The target was the divalent-cation tolerance protein CutA from Membranihabitans.

Target sequence: MSLPKIITCYTTISDKESSTKLIDQLLQSKLIACGVAWPAQSQYNWEGNVATEGEYLIYMKSSLALKERLLSRIQDYHPYDVPCILVREVECNLSYHDWVEEQTVV

Starting minibinder sequence: DDEERRERLMRIQERRLDQIIEYVLESEDFSEDELREFESLTSRMREALEEIIENGSVDFNEPYRIMSEMYRFIQNN

Backbone model:
Amino acid sequence: MSLPKIITCYTTISDKESSTKLIDQLLQSKLIACGVAWPAQSQYNWEGNVATEGEYLIYMKSSLALKERLLSRIQDYHPYDVPCILVREVECNLSYHDWVEEQTVV
Amino acid sequence: DDEERRERLMRIQERRLDQIIEYVLESEDFSEDELREFESLTSRMREALEEIIENGSVDFNEPYRIMSEMYRFIQNN
């Protein structure tokens, strides 16, 4: 018996309030089963220098059936012009898969 | 019990499918060509769900992928 699949989705955002708002909107729409957010420090090139900023990482779980809908909705809601939105298909234990399916039914 | 689990998962997919079909039927935003493409996706989805039933399967990955394609199809952007 093979393990069932769900998706995990990762994005980054500027601050705690924005991360809470995005997660809340996706939960209300039943597009994710849960979201986890934590603060982090990012570095990137800006105007010839390396910039350092605090930001929030967001890790979400949803149904494989909702993969394309979730990607589109995060793109629409995300405040960045070019957000990173990474999706993986992963195997998980049966009870968690079933829970995720149940949480993502409109 | 595999049969009970399959029935619960099947009901979820059927609810998602009914909602998408209702959305498309009530919308005026789709061209004739787009409606034909949607009908093809609906047929693929129904066939995939029927195979779950006929084979007594609990592997929903194929129906899930088709459902995701259907959601992408109805995005108005």
């Amino acid at each position: 018996m093979s393990l069932p699949k769900i998706i995990t989705c990762y994005t980054t955002i500027s601050d705690k309030e924005s991360s809470t708002k995005l997660i809340d909107q996706l939960l209300q729409s039943k597009l994710i089963a849960c979201g986890v957010a934590w603060p982090a420090q990012s570095q990137y090139n800006w105007e010839g220098n390396v910039a350092t900023e605090g930001e929030y990482l967001i890790y979400m779980k949803s149904s494989l059936a909702l993969k394309e809908r979730l990607l589109s909705r995060i793109q629409d809601y995300h405040p960045y012009d070019v957000p990173c939105i990474l999706v993986r298909e992963v195997e998980c234990n049966l009870s968690y898969h079933d829970w995720v399916e149940e949480q993502t039914v409109v | 019990d595999d049969e009970e689990r399959r029935e619960r998962l099947m009901r979820i997919q059927e609810r998602r499918l009914d909602q998408i079909i209702e959305y498309v039927l009530e919308s005026e935003d789709f061209s004739e060509d787009e409606l034909r493409e949607f009908e093809s996706l609906t047929s693929r989805m129904r066939e995939a769900l029927e195979e779950i039933i006929e084979n007594g399967s609990v592997d929903f990955n194929e129906p899930y992928r088709i459902m995701s394609e259907m959601y992408r199809f109805i995005q108005n952007n």

All structures and binding outcomes described here were predicted by computation, and none was measured in an assay.

## Variant 1: R5W/N61D/Y64F/Q75V

Making R5W/N61D/Y64F/Q75V in the starting binder was predicted to compromise binding severely. Originally, Arg5 formed a salt bridge with target Asp98, Asn61 lay against target Lys5 and Leu64, Tyr64 hydrogen-bonded to target His97 and Glu101, and Gln75 to target Ser72. The variant could not be placed reliably. Several polar groups had disappeared together, so no single mutation could be blamed.

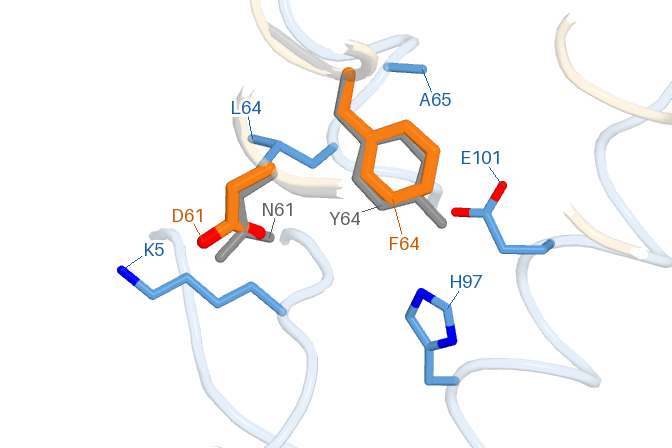
Y64F and N61D are overlaid on the earlier pose near target Lys5, Leu64, His97 and Glu101, with old side chains gray, new ones orange and target residues blue. Each close-up shows one of several predicted models, with close polar atoms joined by dashes; the text follows the consensus of the predictions, so the two can differ.

## Variant 2: L9D

When L9D was modeled, the complex was greatly destabilized. Leu9, in the binder's first helix, had rested against target His97 and Glu101, and no dependable binding mode emerged without it. Aspartate probably both removed a nonpolar surface and brought a negative charge too near the target's glutamate.

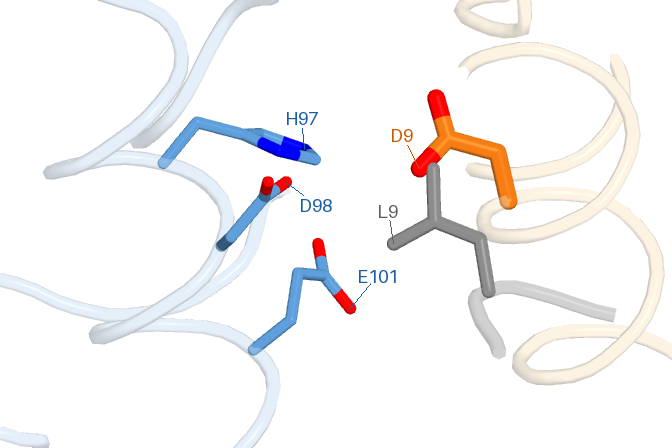
L9D is shown with target His97, Asp98 and Glu101.

## Variant 3: Q19V

With Q19V, predicted binding came out much weaker than for the incumbent, still the starting design. Gln19, further along the first helix, had hydrogen-bonded to the backbone of target Val106. Valine is shorter, nonpolar and less favorable in helices, but the variant's position was too uncertain to show which difference mattered.

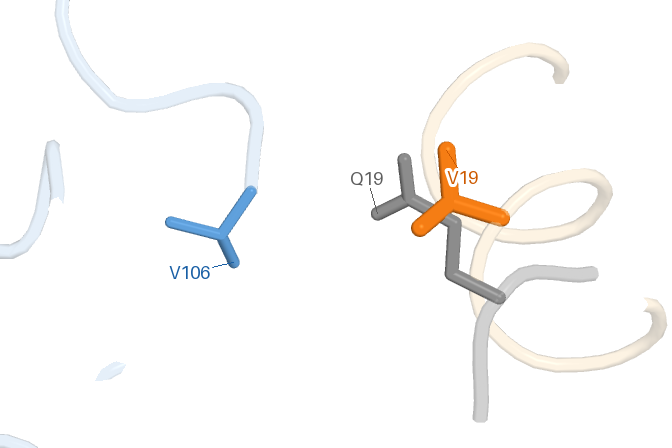
Q19V is shown beside target Val106.

## Variant 4: Y23E

Given Y23E, the binder was expected to bind the target better. Tyr23, in the first helix, had no consistent partner, whereas glutamate formed a salt bridge with target Arg69. This new pairing apparently outweighed the loss of the bridge from binder Arg8 to target Asp98 and of the contact between binder Asn61 and target Leu64. The variant became the incumbent.

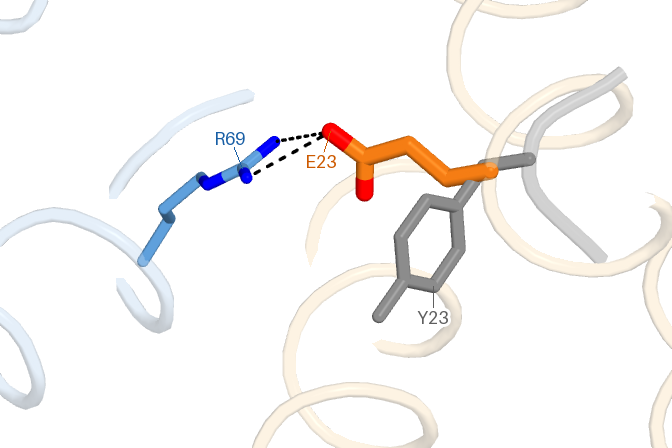
Y23E is shown with target Arg69.

## Variant 5: Q19N

Relative to the incumbent, Q19N made the computed interaction far weaker. Gln19 now only grazed target Val106, while asparagine hydrogen-bonded to its backbone. Binder Asn61 regained target Leu64, and binder Arg72 formed a salt bridge with target Glu68, but binder Arg15 lost its own hydrogen bond to the Val106 backbone. These exchanges did not explain so large a decline. Both shorter replacements at position 19 had fared badly, suggesting that glutamine's length mattered.

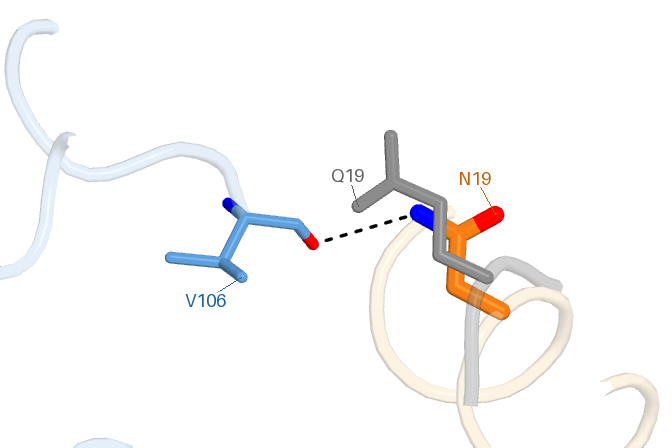
Q19N is shown next to target Val106.

## Variant 6: I12L/R15K/Q19Y/R72Q

Following I12L/R15K/Q19Y/R72Q, predicted binding was reduced. Leu12 kept isoleucine's contacts with target Glu101, Glu102 and Val105, Tyr19 settled against target Val106, and Gln72 still touched target Glu68. Lys15 stayed on target Val105 but lacked arginine's hydrogen bond to the Val106 backbone. Binder Arg16 also left target Ala65, although binder Arg8 recovered its bridge to target Asp98. The lost contacts were plausible causes, but the mutations were not tested separately.

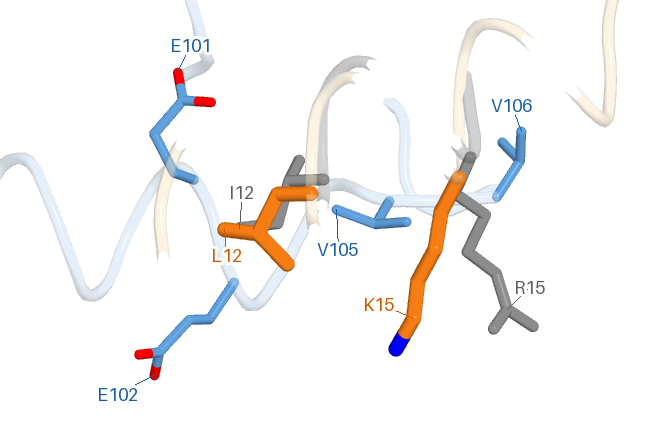
I12L and R15K are shown with target Glu101, Glu102, Val105 and Val106.

## Variant 7: R16V

If R16V were made, the model indicated, binding would be badly compromised. From the first helix, Arg16 had formed a salt bridge with target Glu101, hydrogen-bonded to target Ser63 and Thr104, and leaned on target Ala65. The variant found no convincing placement, presumably because a short, uncharged valine could not reproduce this network.

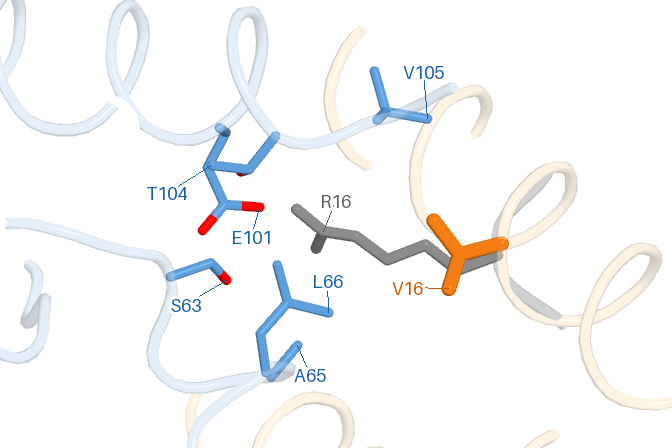
R16V is overlaid on the earlier pose among target Ser63, Ala65, Glu101 and Thr104.

## Variant 8: S68D

When S68D was modeled, the stability of the complex was essentially unaffected. Ser68, in the binder's third helix, had hydrogen-bonded to the backbones of target Ala65 and Glu68. Aspartate instead engaged the backbones of target Lys67 and Glu68, and binder Arg72 gained a salt bridge to Glu68. Repulsion between the aspartate and that same glutamate may have canceled any benefit. Serine was retained.

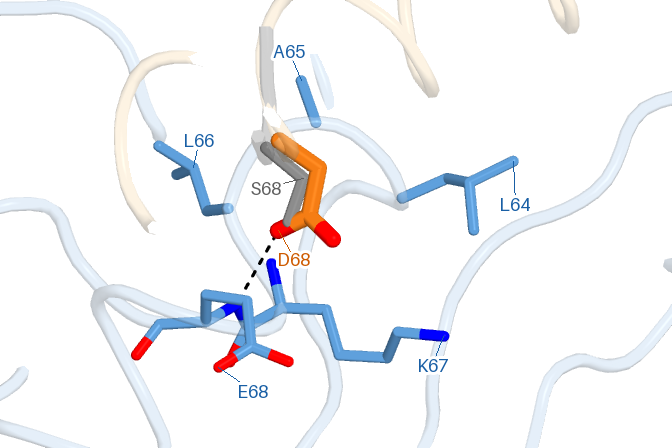
S68D is shown along target residues Leu64 to Glu68.

## Variant 9: Y71I

With Y71I, computed binding came out far weaker than for the incumbent. Tyr71, in the third helix, had lain against target Leu66 and Arg69, and the isoleucine variant had no well-defined bound position. A broad aromatic ring can cover both a leucine and the flank of an arginine, which the smaller, branched side chain probably could not do.

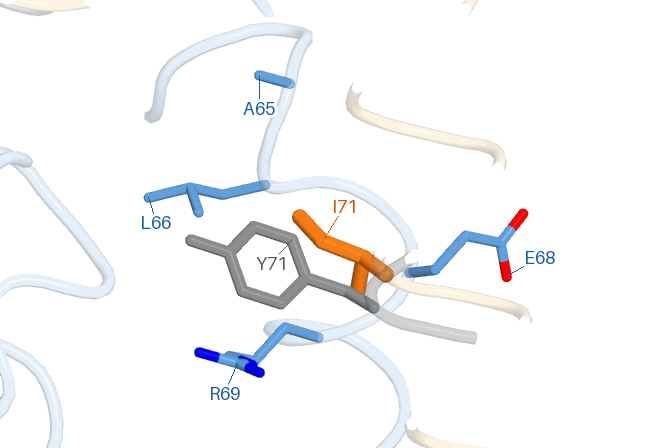
Y71I is shown with target Ala65, Leu66, Glu68 and Arg69.

## Variant 10: I12G/Q13I/R16K/Q19N

Given I12G/Q13I/R16K/Q19N, the binder was predicted to bind much worse. No reliable complex was obtained. In the incumbent, Ile12 covered target Glu101, Glu102 and Val105, Gln13 hydrogen-bonded to Glu101, Arg16 held its polar network, and Gln19 brushed target Val106. Glycine offers no side chain, isoleucine no polar group, and lysine fewer hydrogen-bond donors than arginine. However, Q19N had been very unfavorable alone, so the cost of the others remained unknown.

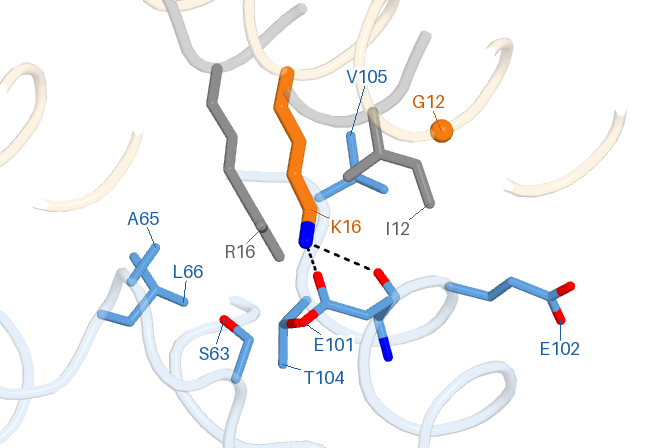
R16K and I12G are shown with target Ser63, Glu101, Glu102, Thr104 and Val105.

## Variant 11: Q75D

Relative to the incumbent, Q75D made the predicted interaction much stronger. Near the end of the third helix, Gln75 had touched and hydrogen-bonded to target Ser72. Aspartate instead formed salt bridges with target Arg69 and Arg73. As with Glu23, a carboxylate seemed well matched to this positively charged patch. The variant, carrying both Y23E and Q75D, became the incumbent.

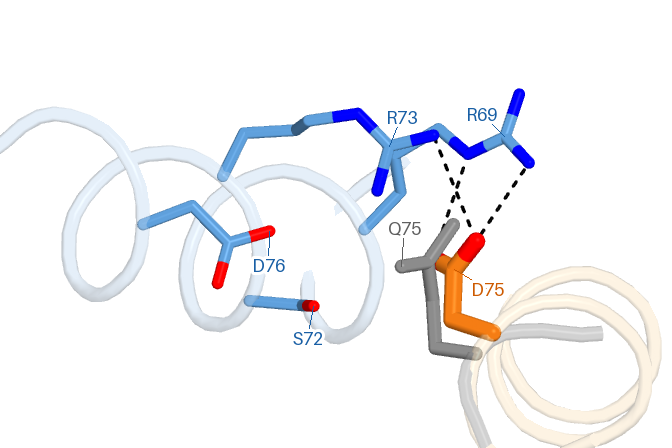
Q75D is shown with target Arg69, Ser72, Arg73 and Asp76.

## Variant 12: R5Y/R8Y/S68E/I74K

Following R5Y/R8Y/S68E/I74K, modeled binding was sharply reduced. Arg5 had been paired with target Asp98, Arg8 lay at the fringe of target Asp98 and Glu102, Ser68 bonded to the target backbone, and Ile74 grazed target Arg69. The variant could not be positioned with confidence. It removed positive charges from an acidic region and risked like-charge repulsion near target Glu68 and Arg69, any of which might have contributed.

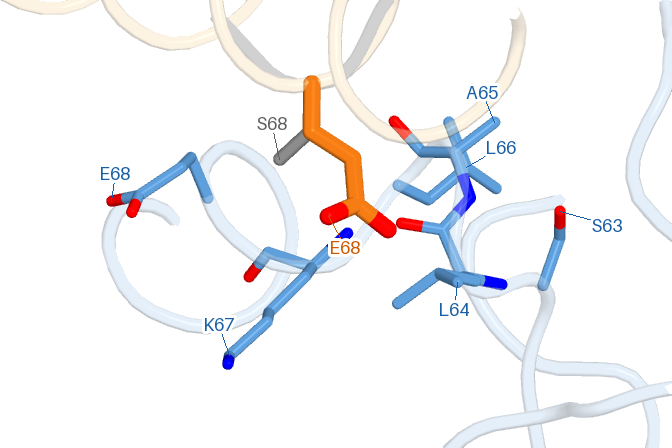
S68E is overlaid on the earlier pose beside target residues Ser63 to Glu68.

## Variant 13: I21K/R65Y/I74V/N76A

Making I21K/R65Y/I74V/N76A was predicted to improve binding. In the third helix, Arg65 had formed a salt bridge with target Glu89 but sat close to the like-charged target Lys5. Tyrosine avoided that repulsion, hydrogen-bonded to Glu89 and laid its ring against Glu89 and target Leu64. Binder positions 21 and 76 had no steady partners before or after, and position 74 still only skimmed target Arg69. The visible change was thus at position 65, although no variant isolated its effect. All four mutations passed into the new incumbent.

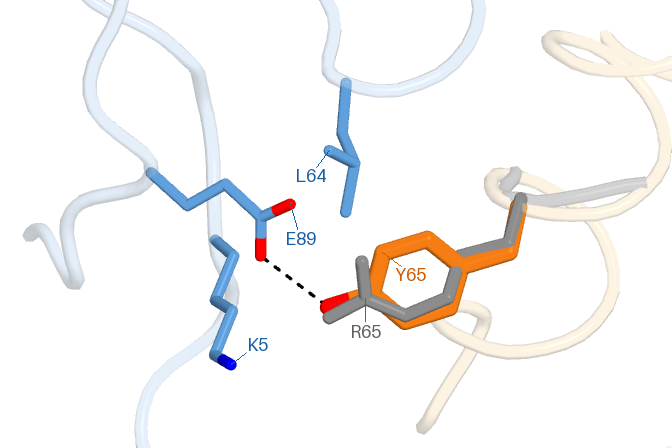
R65Y is shown with target Lys5, Leu64 and Glu89.

## Variant 14: N61E

When N61E was modeled, the complex was about as stable as before. Asn61, in the third helix, had made only glancing contact with target Lys5 and Leu64, while glutamate reached Lys5 and formed a salt bridge. An exposed ion pair may barely repay the cost of displacing water, which could explain the lack of gain. Asparagine stayed.

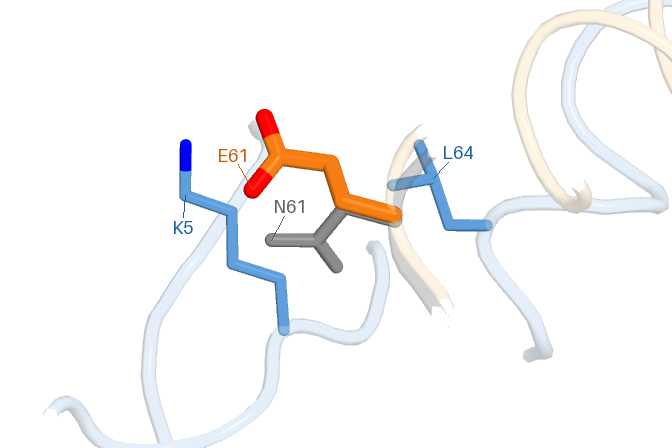
N61E is shown with target Lys5 and Leu64.

## Variant 15: R72K

With R72K, predicted binding came out about equal to that of the incumbent. Lysine rested against target Glu68 just as arginine had, suggesting that either long, basic side chain could serve at this third-helix position. The mutation was not adopted.

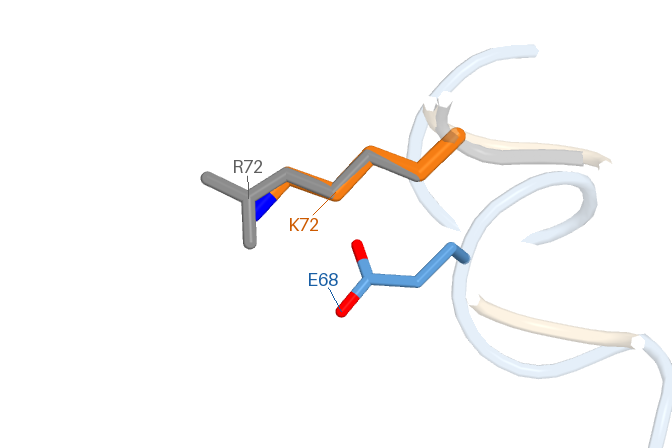
R72K is shown beside target Glu68.

## Variant 16: Y71I

Given Y71I, the current incumbent was likewise expected to bind far worse. This time the contacts could be compared. Tyrosine had spanned target Ala65, Leu66 and Arg69, whereas isoleucine reached only Arg69. Binder Ser68 also lost its hydrogen bonds to the target backbone, and binder Asp75 its bridge to target Arg73. The ring therefore seemed to help seat the neighboring turns of the helix.

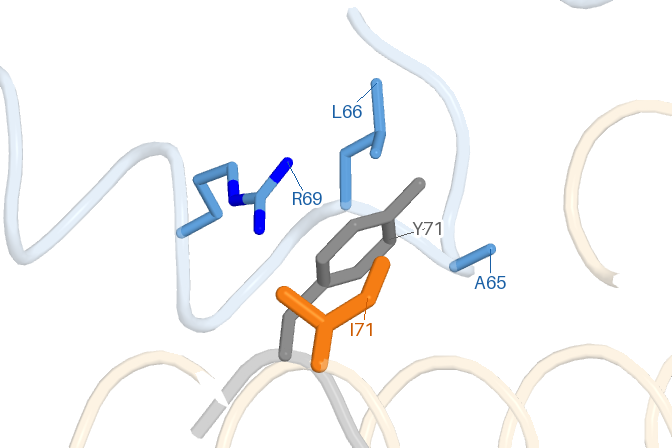
Y71I is shown with target Ala65, Leu66 and Arg69.

## Variant 17: S68R

Relative to the incumbent, S68R made the modeled interaction much weaker. Arginine gained a salt bridge with target Glu89 but approached the positively charged target Lys67 and gave up serine's hydrogen bonds to the target backbone. Binder Tyr65 no longer lay against Glu89, and binder Gln19 lost a hydrogen bond to target Val106. Since aspartate had been tolerated, the site appeared to prefer a short side chain able to bond to the backbone.

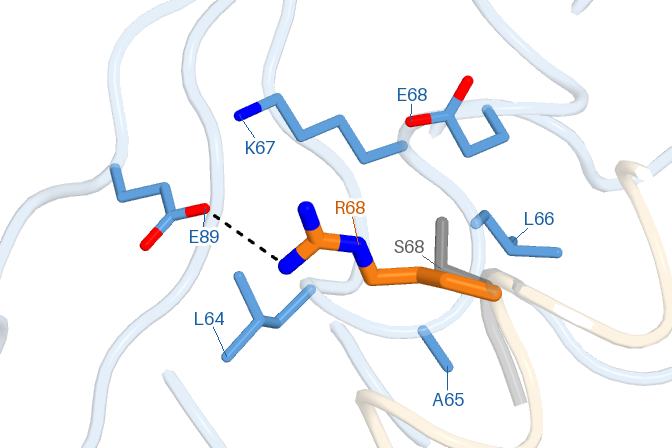
S68R is shown with target Ala65, Lys67, Glu68 and Glu89.

## Variant 18: R36E

Following R36E, predicted binding was essentially unaltered. Neither residue at this position in the binder's second helix made lasting contact with the target, which probably explained why a charge reversal mattered so little. The hydrogen bond from binder Gln19 to target Val106 disappeared without evident cost. Arginine was kept.

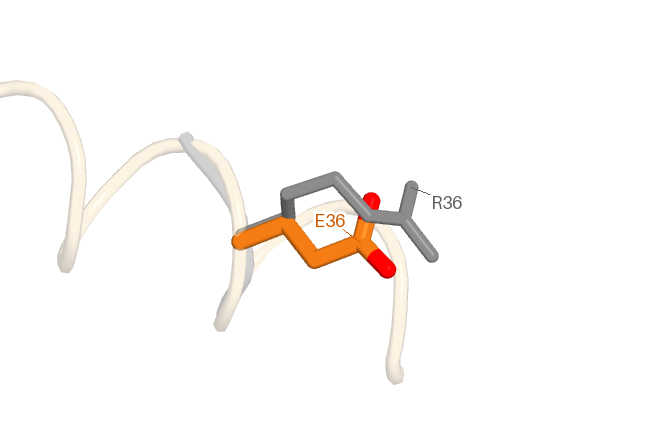
R36E is shown with no target residue near enough to be drawn.

## Variant 19: Y65L/M67F/Y71H/D75W

If Y65L/M67F/Y71H/D75W were made, the prediction indicated, binding would be severely compromised. Phe67 preserved methionine's contact with target Ala65, but Leu65 lost target Leu64 and Glu89, and His71 touched target Glu68 instead of Ala65, Leu66 and Arg69. Trp75 exchanged the salt bridges to target Arg69 and Arg73 for contacts with target Glu68 and Ser72. Binder Ser68 also lost its bonds to the target backbone. The decline probably reflected this broad disruption of the third helix's contacts, and could not be assigned to one mutation.

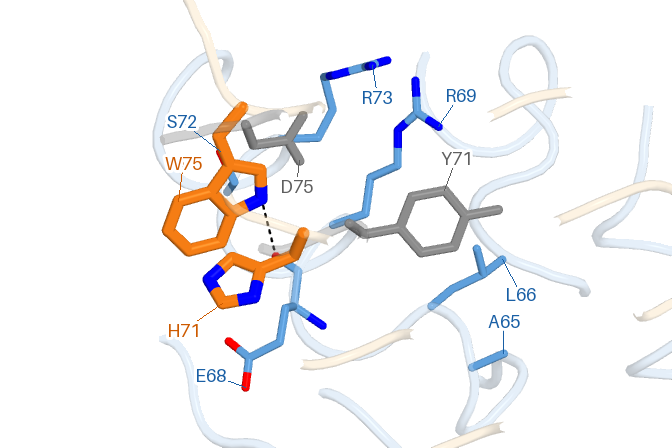
D75W and Y71H are shown with target Ala65, Leu66, Glu68, Arg69, Ser72 and Arg73.

## The final design

The best design was variant 13, which carried I21K/Y23E/R65Y/I74V/Q75D/N76A. It had a confidently modeled interface and was predicted to bind far better than the starting binder.

Final sequence: DDEERRERLMRIQERRLDQIKEEVLESEDFSEDELREFESLTSRMREALEEIIENGSVDFNEPYYIMSEMYRFVDAN

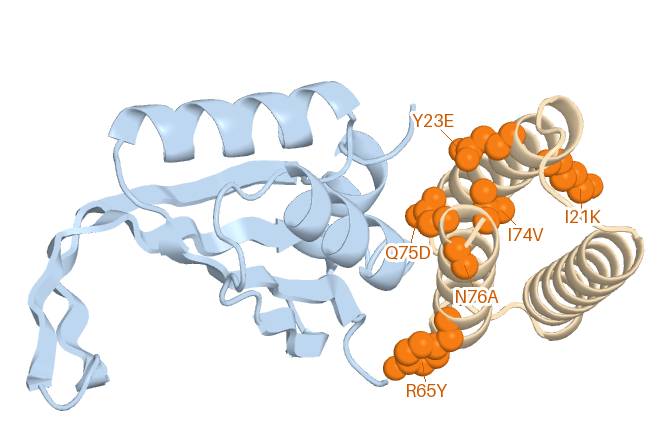
The whole final complex is shown with the target pale blue, the binder pale orange and side chains that differ from the start as orange spheres.

The predictions favored a binder that matched two oppositely charged regions of the target. Facing the target's acidic helix and C-terminal tail, the first helix was best served by nonpolar Leu9, a long, basic Arg16 and Gln19. Arg5, Ile12, Gln13 and Arg15 added contacts there, though none was varied alone. Facing target Arg69 and Arg73, the preference was for carboxylates, supplied by binder Glu23 and Asp75.

Along the target loop around Leu64 to Leu66, the models favored an aromatic ring at binder position 71 and a short polar residue at 68. Binder Tyr64 and Tyr65 combined ring contacts with hydrogen bonds, on less direct evidence. Binder positions 36, 61 and 72 tolerated the substitutions tried. The changes to avoid, according to the predictions, were an acid at position 9, shorter side chains at 16, 19 or 71, and a long, positively charged residue at 68.